Designing a nanobody against the UPF0235 protein MmiHf6_16400

How does a binder grip a surface that water already suits well? The site on MmiHf6_16400, a UPF0235 protein from Methanosarcinales, combines an acidic helix, a short strand bearing valine and isoleucine, and largely polar loops. Any polar group buried there gives up water and needs a new partner.

Target sequence: MPFEDALREKDGAVFIDLEVTPGSKVIQVPSGYNEWRKRIEIKITQAAQKGKANEQIIDEMSALFGISSSRISIENGMTSSKKTVKIEGINVSEIQKILEAKL

Starting nanobody: EVQLLESGGGEVQPGGSLRLSCAASGFTIDEYYISWYRQAPGKQREWVSYIRSSTNINYAESVKGRFTISRDNAKNTLYLQMSSLRAEDTAVYYCAKLGGGGIIPLDNTAGAVWGQGTLVTVKP

Backbone model:
């Protein structure tokens, strides 16, 4: 599956590379896969300022994967549309199954 | 079975305040995007505000700084505190449970569950 290139597992956590569209008129998580950038696309409604977009991303990842938001963090791209989230407490195969059903 | 009941509308003078309530049944409000919308006479229904969590709240530009959305999870009730009201705020206000089916459009809510609305009139 092409989207698997956006996923990696390291030290008991899964890392997901995202391309984020903030300030959208729609919430769509996931909204697609960018094969060129190797990033899972998402659309969110919070603005890309003062951490609002990042908080919504964490909440949406929590809802999508059924993992407490306390186990989810933004590891790279705090101020960029190209972000990487770290998720603890779930393995890469479980994430792949959920994303495969949505992509 | 899912139901939403708005209340708290009425007539108010410009610059006045009102608090709208939306009692929800058949679902738990903190598990969904819950929103306020309004429709003025002869106009399309427009989005006003949503709440998903304490850190995920948003407002239309026309109401920022004047309206505050909140919820009481123990009462399963959504609120809209309106202040500094203006004539252009005159509308029927609706509470809506937005769907979770992959795409949640704020402007067009074809999958949403709606209340019957509560009228707010700001007298000239």

Numbering runs sequentially along each chain, without an antibody scheme. All structures here are predicted, and the binding outcomes are computed from them rather than measured. Each variant makes one change to the current lead, initially the starting nanobody, and is compared with it.

1. With aspartate 107 changed to alanine, does the binder become less sticky toward the target? Yes, it is predicted to be less sticky. The change removes a negative charge from CDR3, the binder's third antigen-binding loop, but neither design docks reliably, so contacts cannot explain the loss.

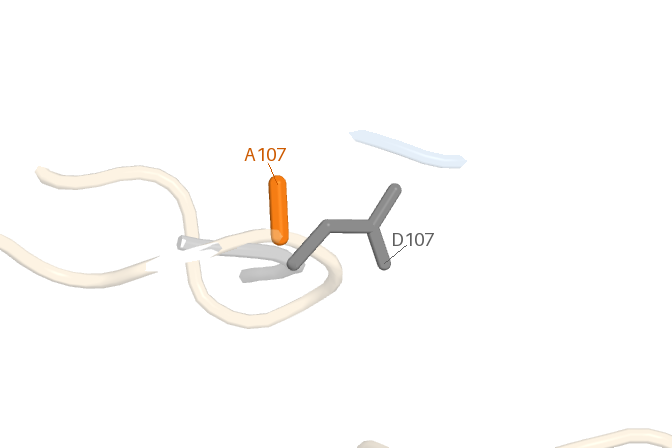
Aspartate 107 to alanine, with the old side chain gray and the new one orange; target residues, blue in close-ups, are too distant to appear here. These views use one predicted model apiece and draw its polar contacts as dashes; the text counts only contacts that most of the models share.

2. True or false: isoleucine 104 to methionine would favor binding? False; it is expected to disfavor it. A branched CDR3 side chain becomes a more flexible one, but with the binder's placement still uncertain, the cause is unclear.

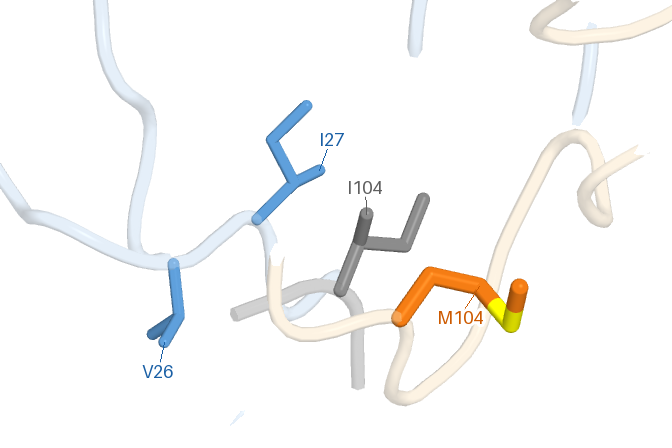
Isoleucine 104 to methionine, with target Val26 and Ile27.

3. What happens to binding when leucine 106 changes to glutamate? Predicted binding goes down. A charge replaces a hydrocarbon in CDR3, again with no trustworthy complex to interpret. The starting nanobody remains the current lead.

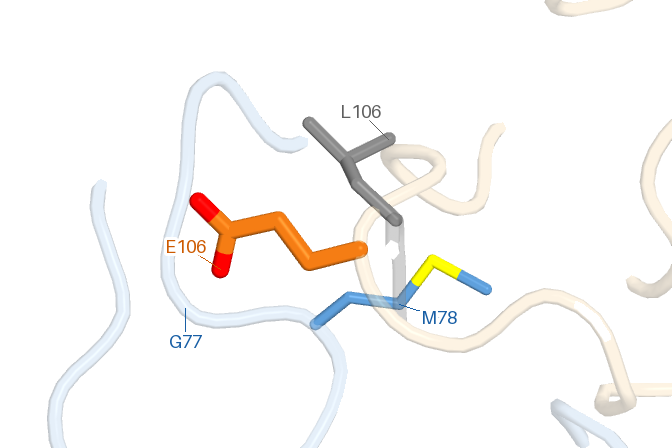
Leucine 106 to glutamate, with target Gly77 and Met78.

4. What's the likely effect of proline 105 to aspartate? A large gain in predicted binding. The binder now takes a defined position, with its Asp105 resting against target Val26. Proline restricts the backbone and lacks an amide hydrogen, so removing it may let CDR3 lie along the target's strand. This variant becomes the current lead.

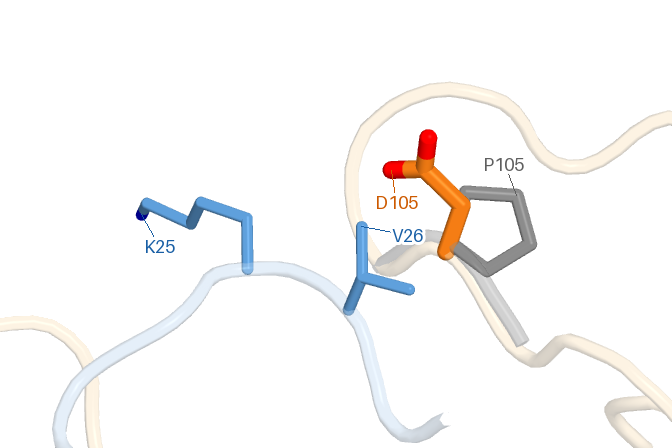
Proline 105 to aspartate, with target Lys25 and Val26.

5. Does isoleucine 57 to leucine tend to improve or spoil binding? In the model, it spoils it. Both residues hydrogen-bond to target Gln46 through their backbone, but binder Ser53 loses its bond to target Asp59. The different branching may shift the surrounding CDR2 loop.

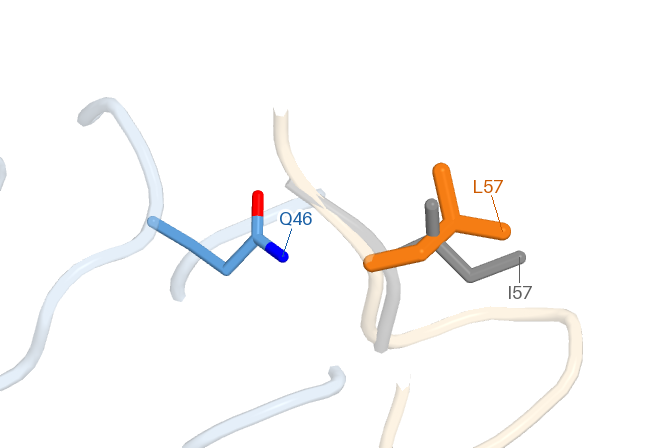
Isoleucine 57 to leucine, with target Gln46.

6. Verdict on tyrosine 33 to alanine? Strongly detrimental, by prediction. In CDR1, Tyr33 lies against target Ile27 and Glu60 and hydrogen-bonds to target Gln56 and Glu60. Alanine has neither ring nor hydroxyl, and losing this bridge between strand and helix probably explains why the variant no longer docks convincingly.

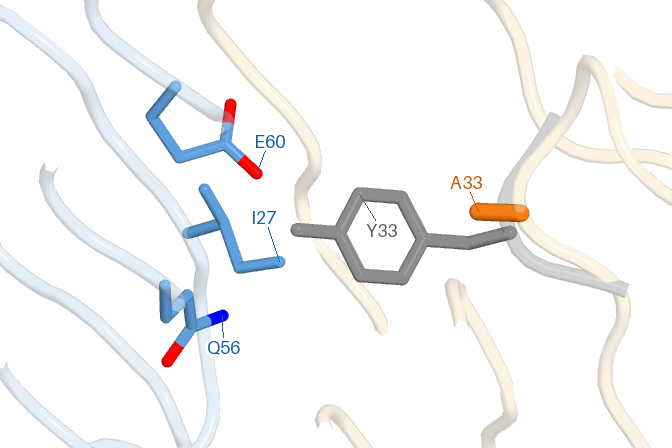
Tyrosine 33 to alanine, with target Ile27, Gln56 and Glu60.

7. Does leucine 106 to valine make the binder less sticky? Yes, far less in the model. Leu106 makes a backbone hydrogen bond with target Lys25 and leans on target Thr45, whereas valine leaves the binder's position uncertain. Valine is hydrophobic too, so leucine's reach or shape seems to matter.

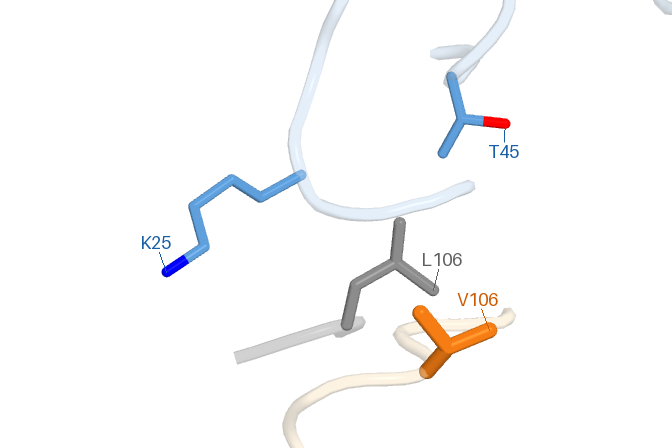
Leucine 106 to valine, with target Lys25 and Thr45.

8. True or false: aspartate 105 to asparagine would favor binding? False; predicted binding is about the same. Both residues sit against target Val26, suggesting that the earlier gain owes more to removing proline than to adding a charge. The current lead keeps aspartate.

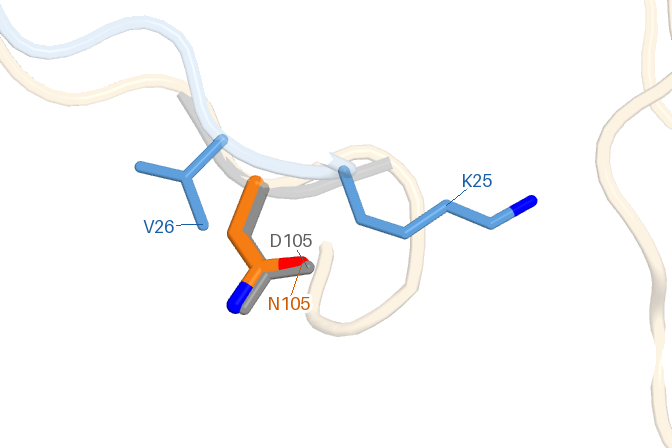
Aspartate 105 to asparagine, with target Lys25 and Val26.

9. What happens to binding with isoleucine 34 to methionine? It is expected to stay put. Neither residue at this CDR1 position touches the target consistently, which may be why one hydrophobic side chain can replace the other. Isoleucine stays.

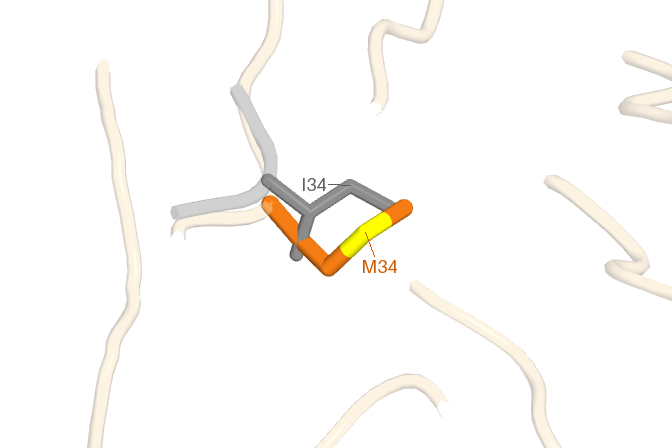
Isoleucine 34 to methionine, with no target residue near enough to draw.

10. What's the likely effect of glycine 100 to lysine? A gain in computed binding. Gly100 in CDR3 has no lasting contact, and lysine only grazes target Glu60 and Ala63. Elsewhere, binder Asn56 gains a hydrogen bond to target Asp59, and the backbone of binder Gly102 bonds to target Val29 and Glu60, although binder Ile103 leaves target Gln28. Lysine may complement the acidic helix or steady a flexible loop. This variant, which also carries Asp105, becomes the current lead.

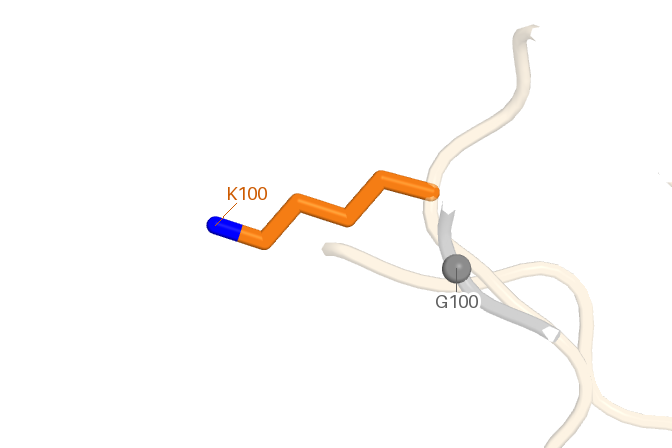
Glycine 100 to lysine, with no target residue near enough to draw.

11. Does glycine 101 to tyrosine tend to improve or spoil binding? It is predicted to spoil it badly. Gly101 in CDR3 only brushes target Glu60. The new ring meets target Ala63, and binder Tyr50 settles against target Thr45, but binder Asn56 loses its bond to target Asp59. The added bulk may push the polar contacts out of alignment.

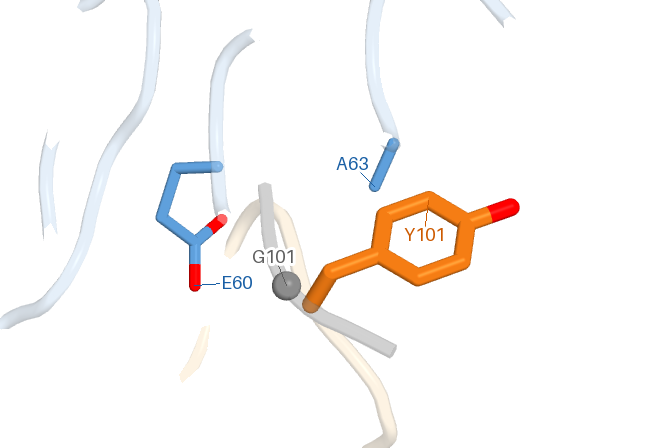
Glycine 101 to tyrosine, with target Glu60 and Ala63.

12. Verdict on glycine 102 to histidine? Strongly detrimental in the model. Histidine keeps glycine's backbone bonds to target Val29 and Glu60 and adds one to target Gln28, while binder Asn56 loses its bond to target Asp59. The polar ring may fit poorly beside the helix, though the contacts hardly explain so large a drop.

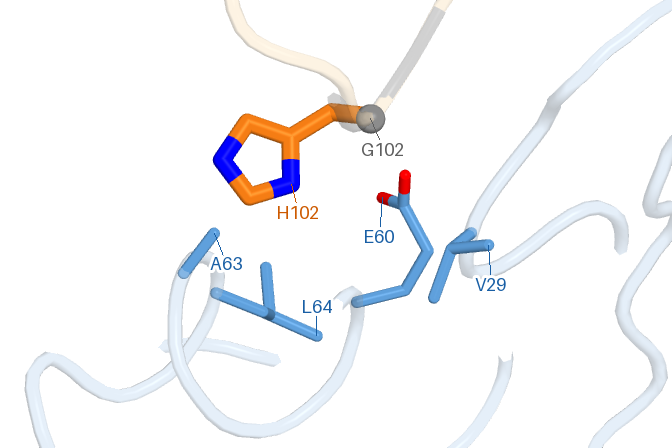
Glycine 102 to histidine, with target Val29, Glu60, Ala63 and Leu64.

13. With isoleucine 104 changed to proline, is the binder less sticky? Yes, it is predicted to be far less sticky. Ile104 both presses against target Ile27 and pairs with its backbone. Proline cannot donate a backbone hydrogen bond and probably breaks this pairing, leaving no dependable docking position.

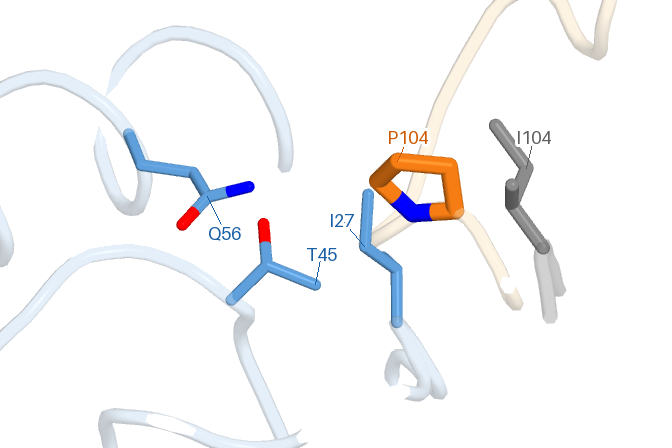
Isoleucine 104 to proline, with target Ile27, Thr45 and Gln56.

14. True or false: glycine 102 to isoleucine would favor binding? False; modelled binding is essentially unaffected. The backbone bonds to target Val29 and Glu60 persist, the side chain reaches target Ala63, Leu64 and Lys102, and binder Asp107 meets target Lys25. There is evidently room for a side chain, yet the extra packing brings no clear benefit. Glycine stays.

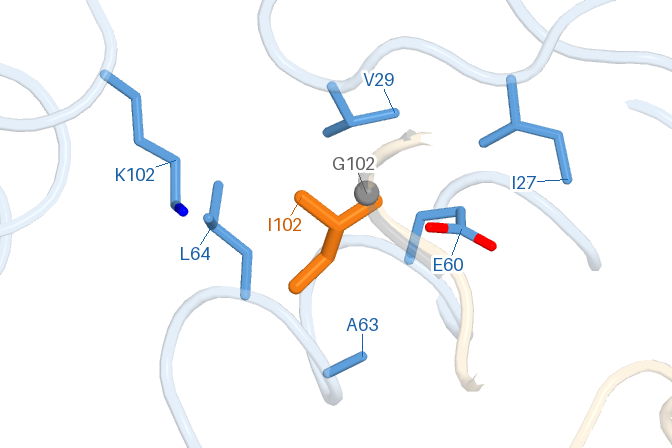
Glycine 102 to isoleucine, with target Val29, Glu60, Ala63, Leu64 and Lys102.

15. What happens to binding with asparagine 56 to glutamine? Predicted binding falls sharply. In CDR2, Asn56 hydrogen-bonds to target Gln46 and Asp59 and rests on target Gln56. Glutamine loses the Asp59 bond, keeps the other contacts and reaches target Glu55 and the backbone of target Lys52. Binder Ser53 also loses its Asp59 bond, and binder Tyr33 and Thr55 lose packing against the helix. One extra methylene seems enough to upset this network.

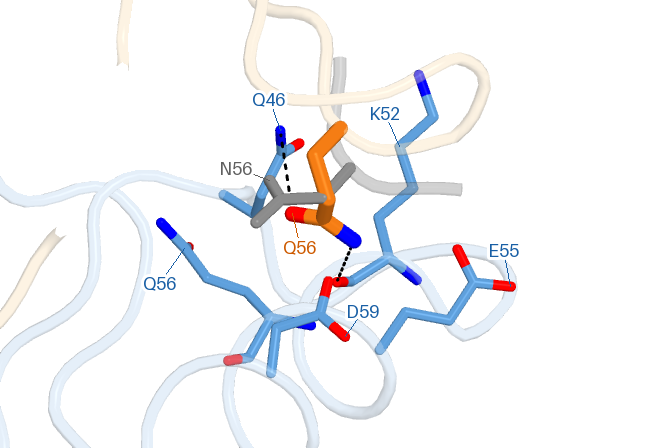
Asparagine 56 to glutamine, with target Gln46, Lys52, Glu55, Gln56 and Asp59.

16. What's the likely effect of leucine 106 to histidine? A large predicted loss. Leucine's backbone bond with target Lys25 gives way to an uncertain complex. A flat, polar ring may be unable to seat this end of CDR3 as leucine does.

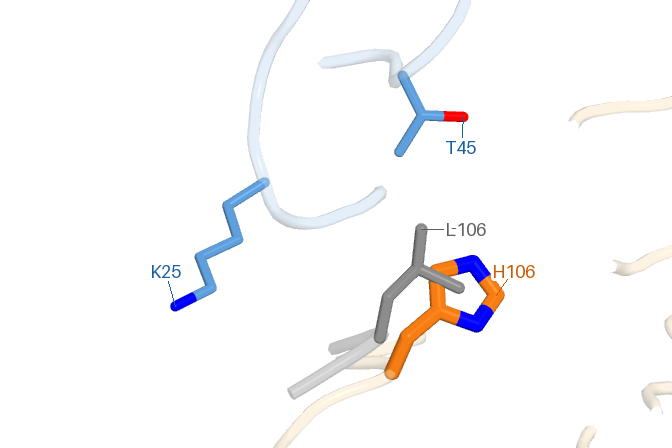
Leucine 106 to histidine, with target Lys25 and Thr45.

17. Does arginine 52 to asparagine tend to improve or spoil binding? It is expected to spoil it. Either CDR2 residue only skims target Asp59, yet binder Asn56 loses its bond there, and binder Tyr33 loses packing against target Glu60. New contacts from binder Tyr50 to target Thr45 and binder Asp107 to target Lys25 do not compensate. Arginine's charge may help near the acidic helix even without close contact.

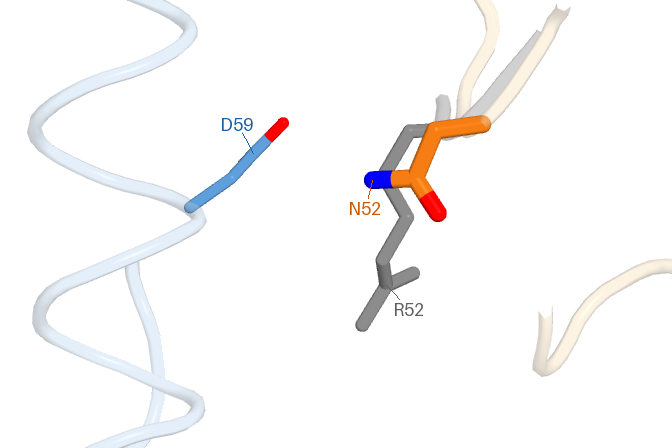
Arginine 52 to asparagine, with target Asp59.

18. Verdict on leucine 106 to serine? Strongly detrimental, as computed. Leucine pairs with the backbone of target Lys25, while the serine variant finds no convincing position. Serine has the same backbone atoms, so leucine's side chain presumably helps hold them in place.

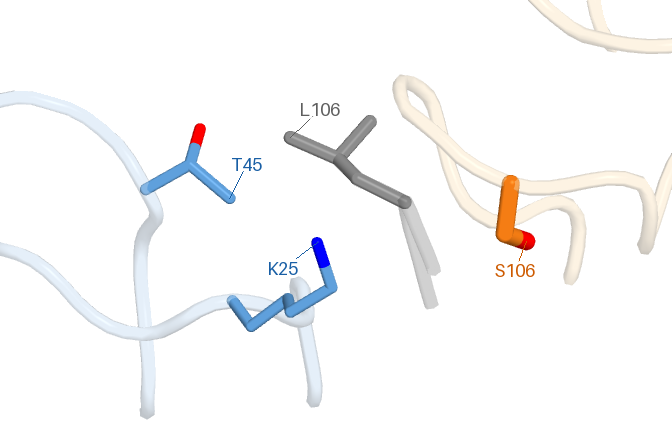
Leucine 106 to serine, with target Lys25 and Thr45.

19. Does tyrosine 50 to phenylalanine make the binder less sticky? Yes, according to the prediction. Tyr50 in CDR2 hydrogen-bonds to target Thr45 and Gln46, whereas phenylalanine makes only glancing contact with them and with target Gln56. The missing hydroxyl is the likely cause.

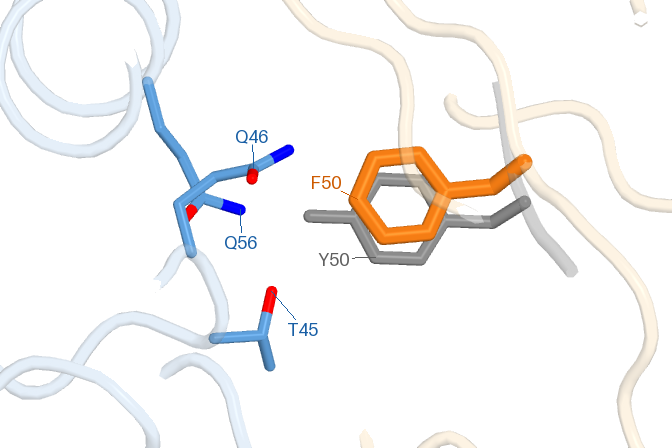
Tyrosine 50 to phenylalanine, with target Thr45, Gln46 and Gln56.

The best design overall is variant 10, combining proline 105 to aspartate with glycine 100 to lysine. It is predicted to bind far better than the start, with moderate confidence in its modelled interface.

Final sequence: EVQLLESGGGEVQPGGSLRLSCAASGFTIDEYYISWYRQAPGKQREWVSYIRSSTNINYAESVKGRFTISRDNAKNTLYLQMSSLRAEDTAVYYCAKLGKGGIIDLDNTAGAVWGQGTLVTVKP

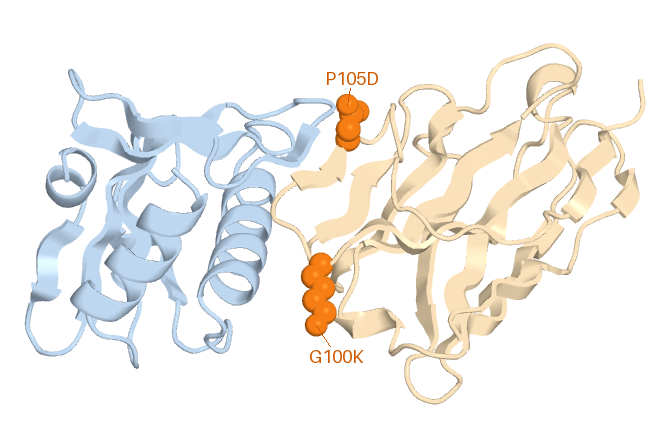
The final complex, with the target pale blue, the binder pale orange and the changed side chains, Lys100 and Asp105, as orange spheres.

The predictions favor a CDR3 that runs along the target's strand, with binder Gly102, Ile104 and Leu106 pairing backbone to backbone with target Val29, Ile27 and Lys25. They favor isoleucine at 104 and leucine at 106, and accept glycine or isoleucine at 102 and aspartate or asparagine at 105.

Toward the helix and loops, they favor precisely sized polar groups: binder Tyr33 bridging strand and helix, the hydroxyl of binder Tyr50 reaching target Thr45 and Gln46, and binder Ser53 and Asn56 meeting target Asp59. Binder Thr55, Asn58 and the backbone of Ile57 extend this network. Arginine at binder position 52 and lysine at 100 are also preferred, perhaps for their charge.

The predictions argue against proline at binder positions 104 and 105, tyrosine at 101, histidine at 102, and even modest swaps at 50, 56, 57 and 106. On this target, they favor preserving the existing hydrogen bonds over adding more contact.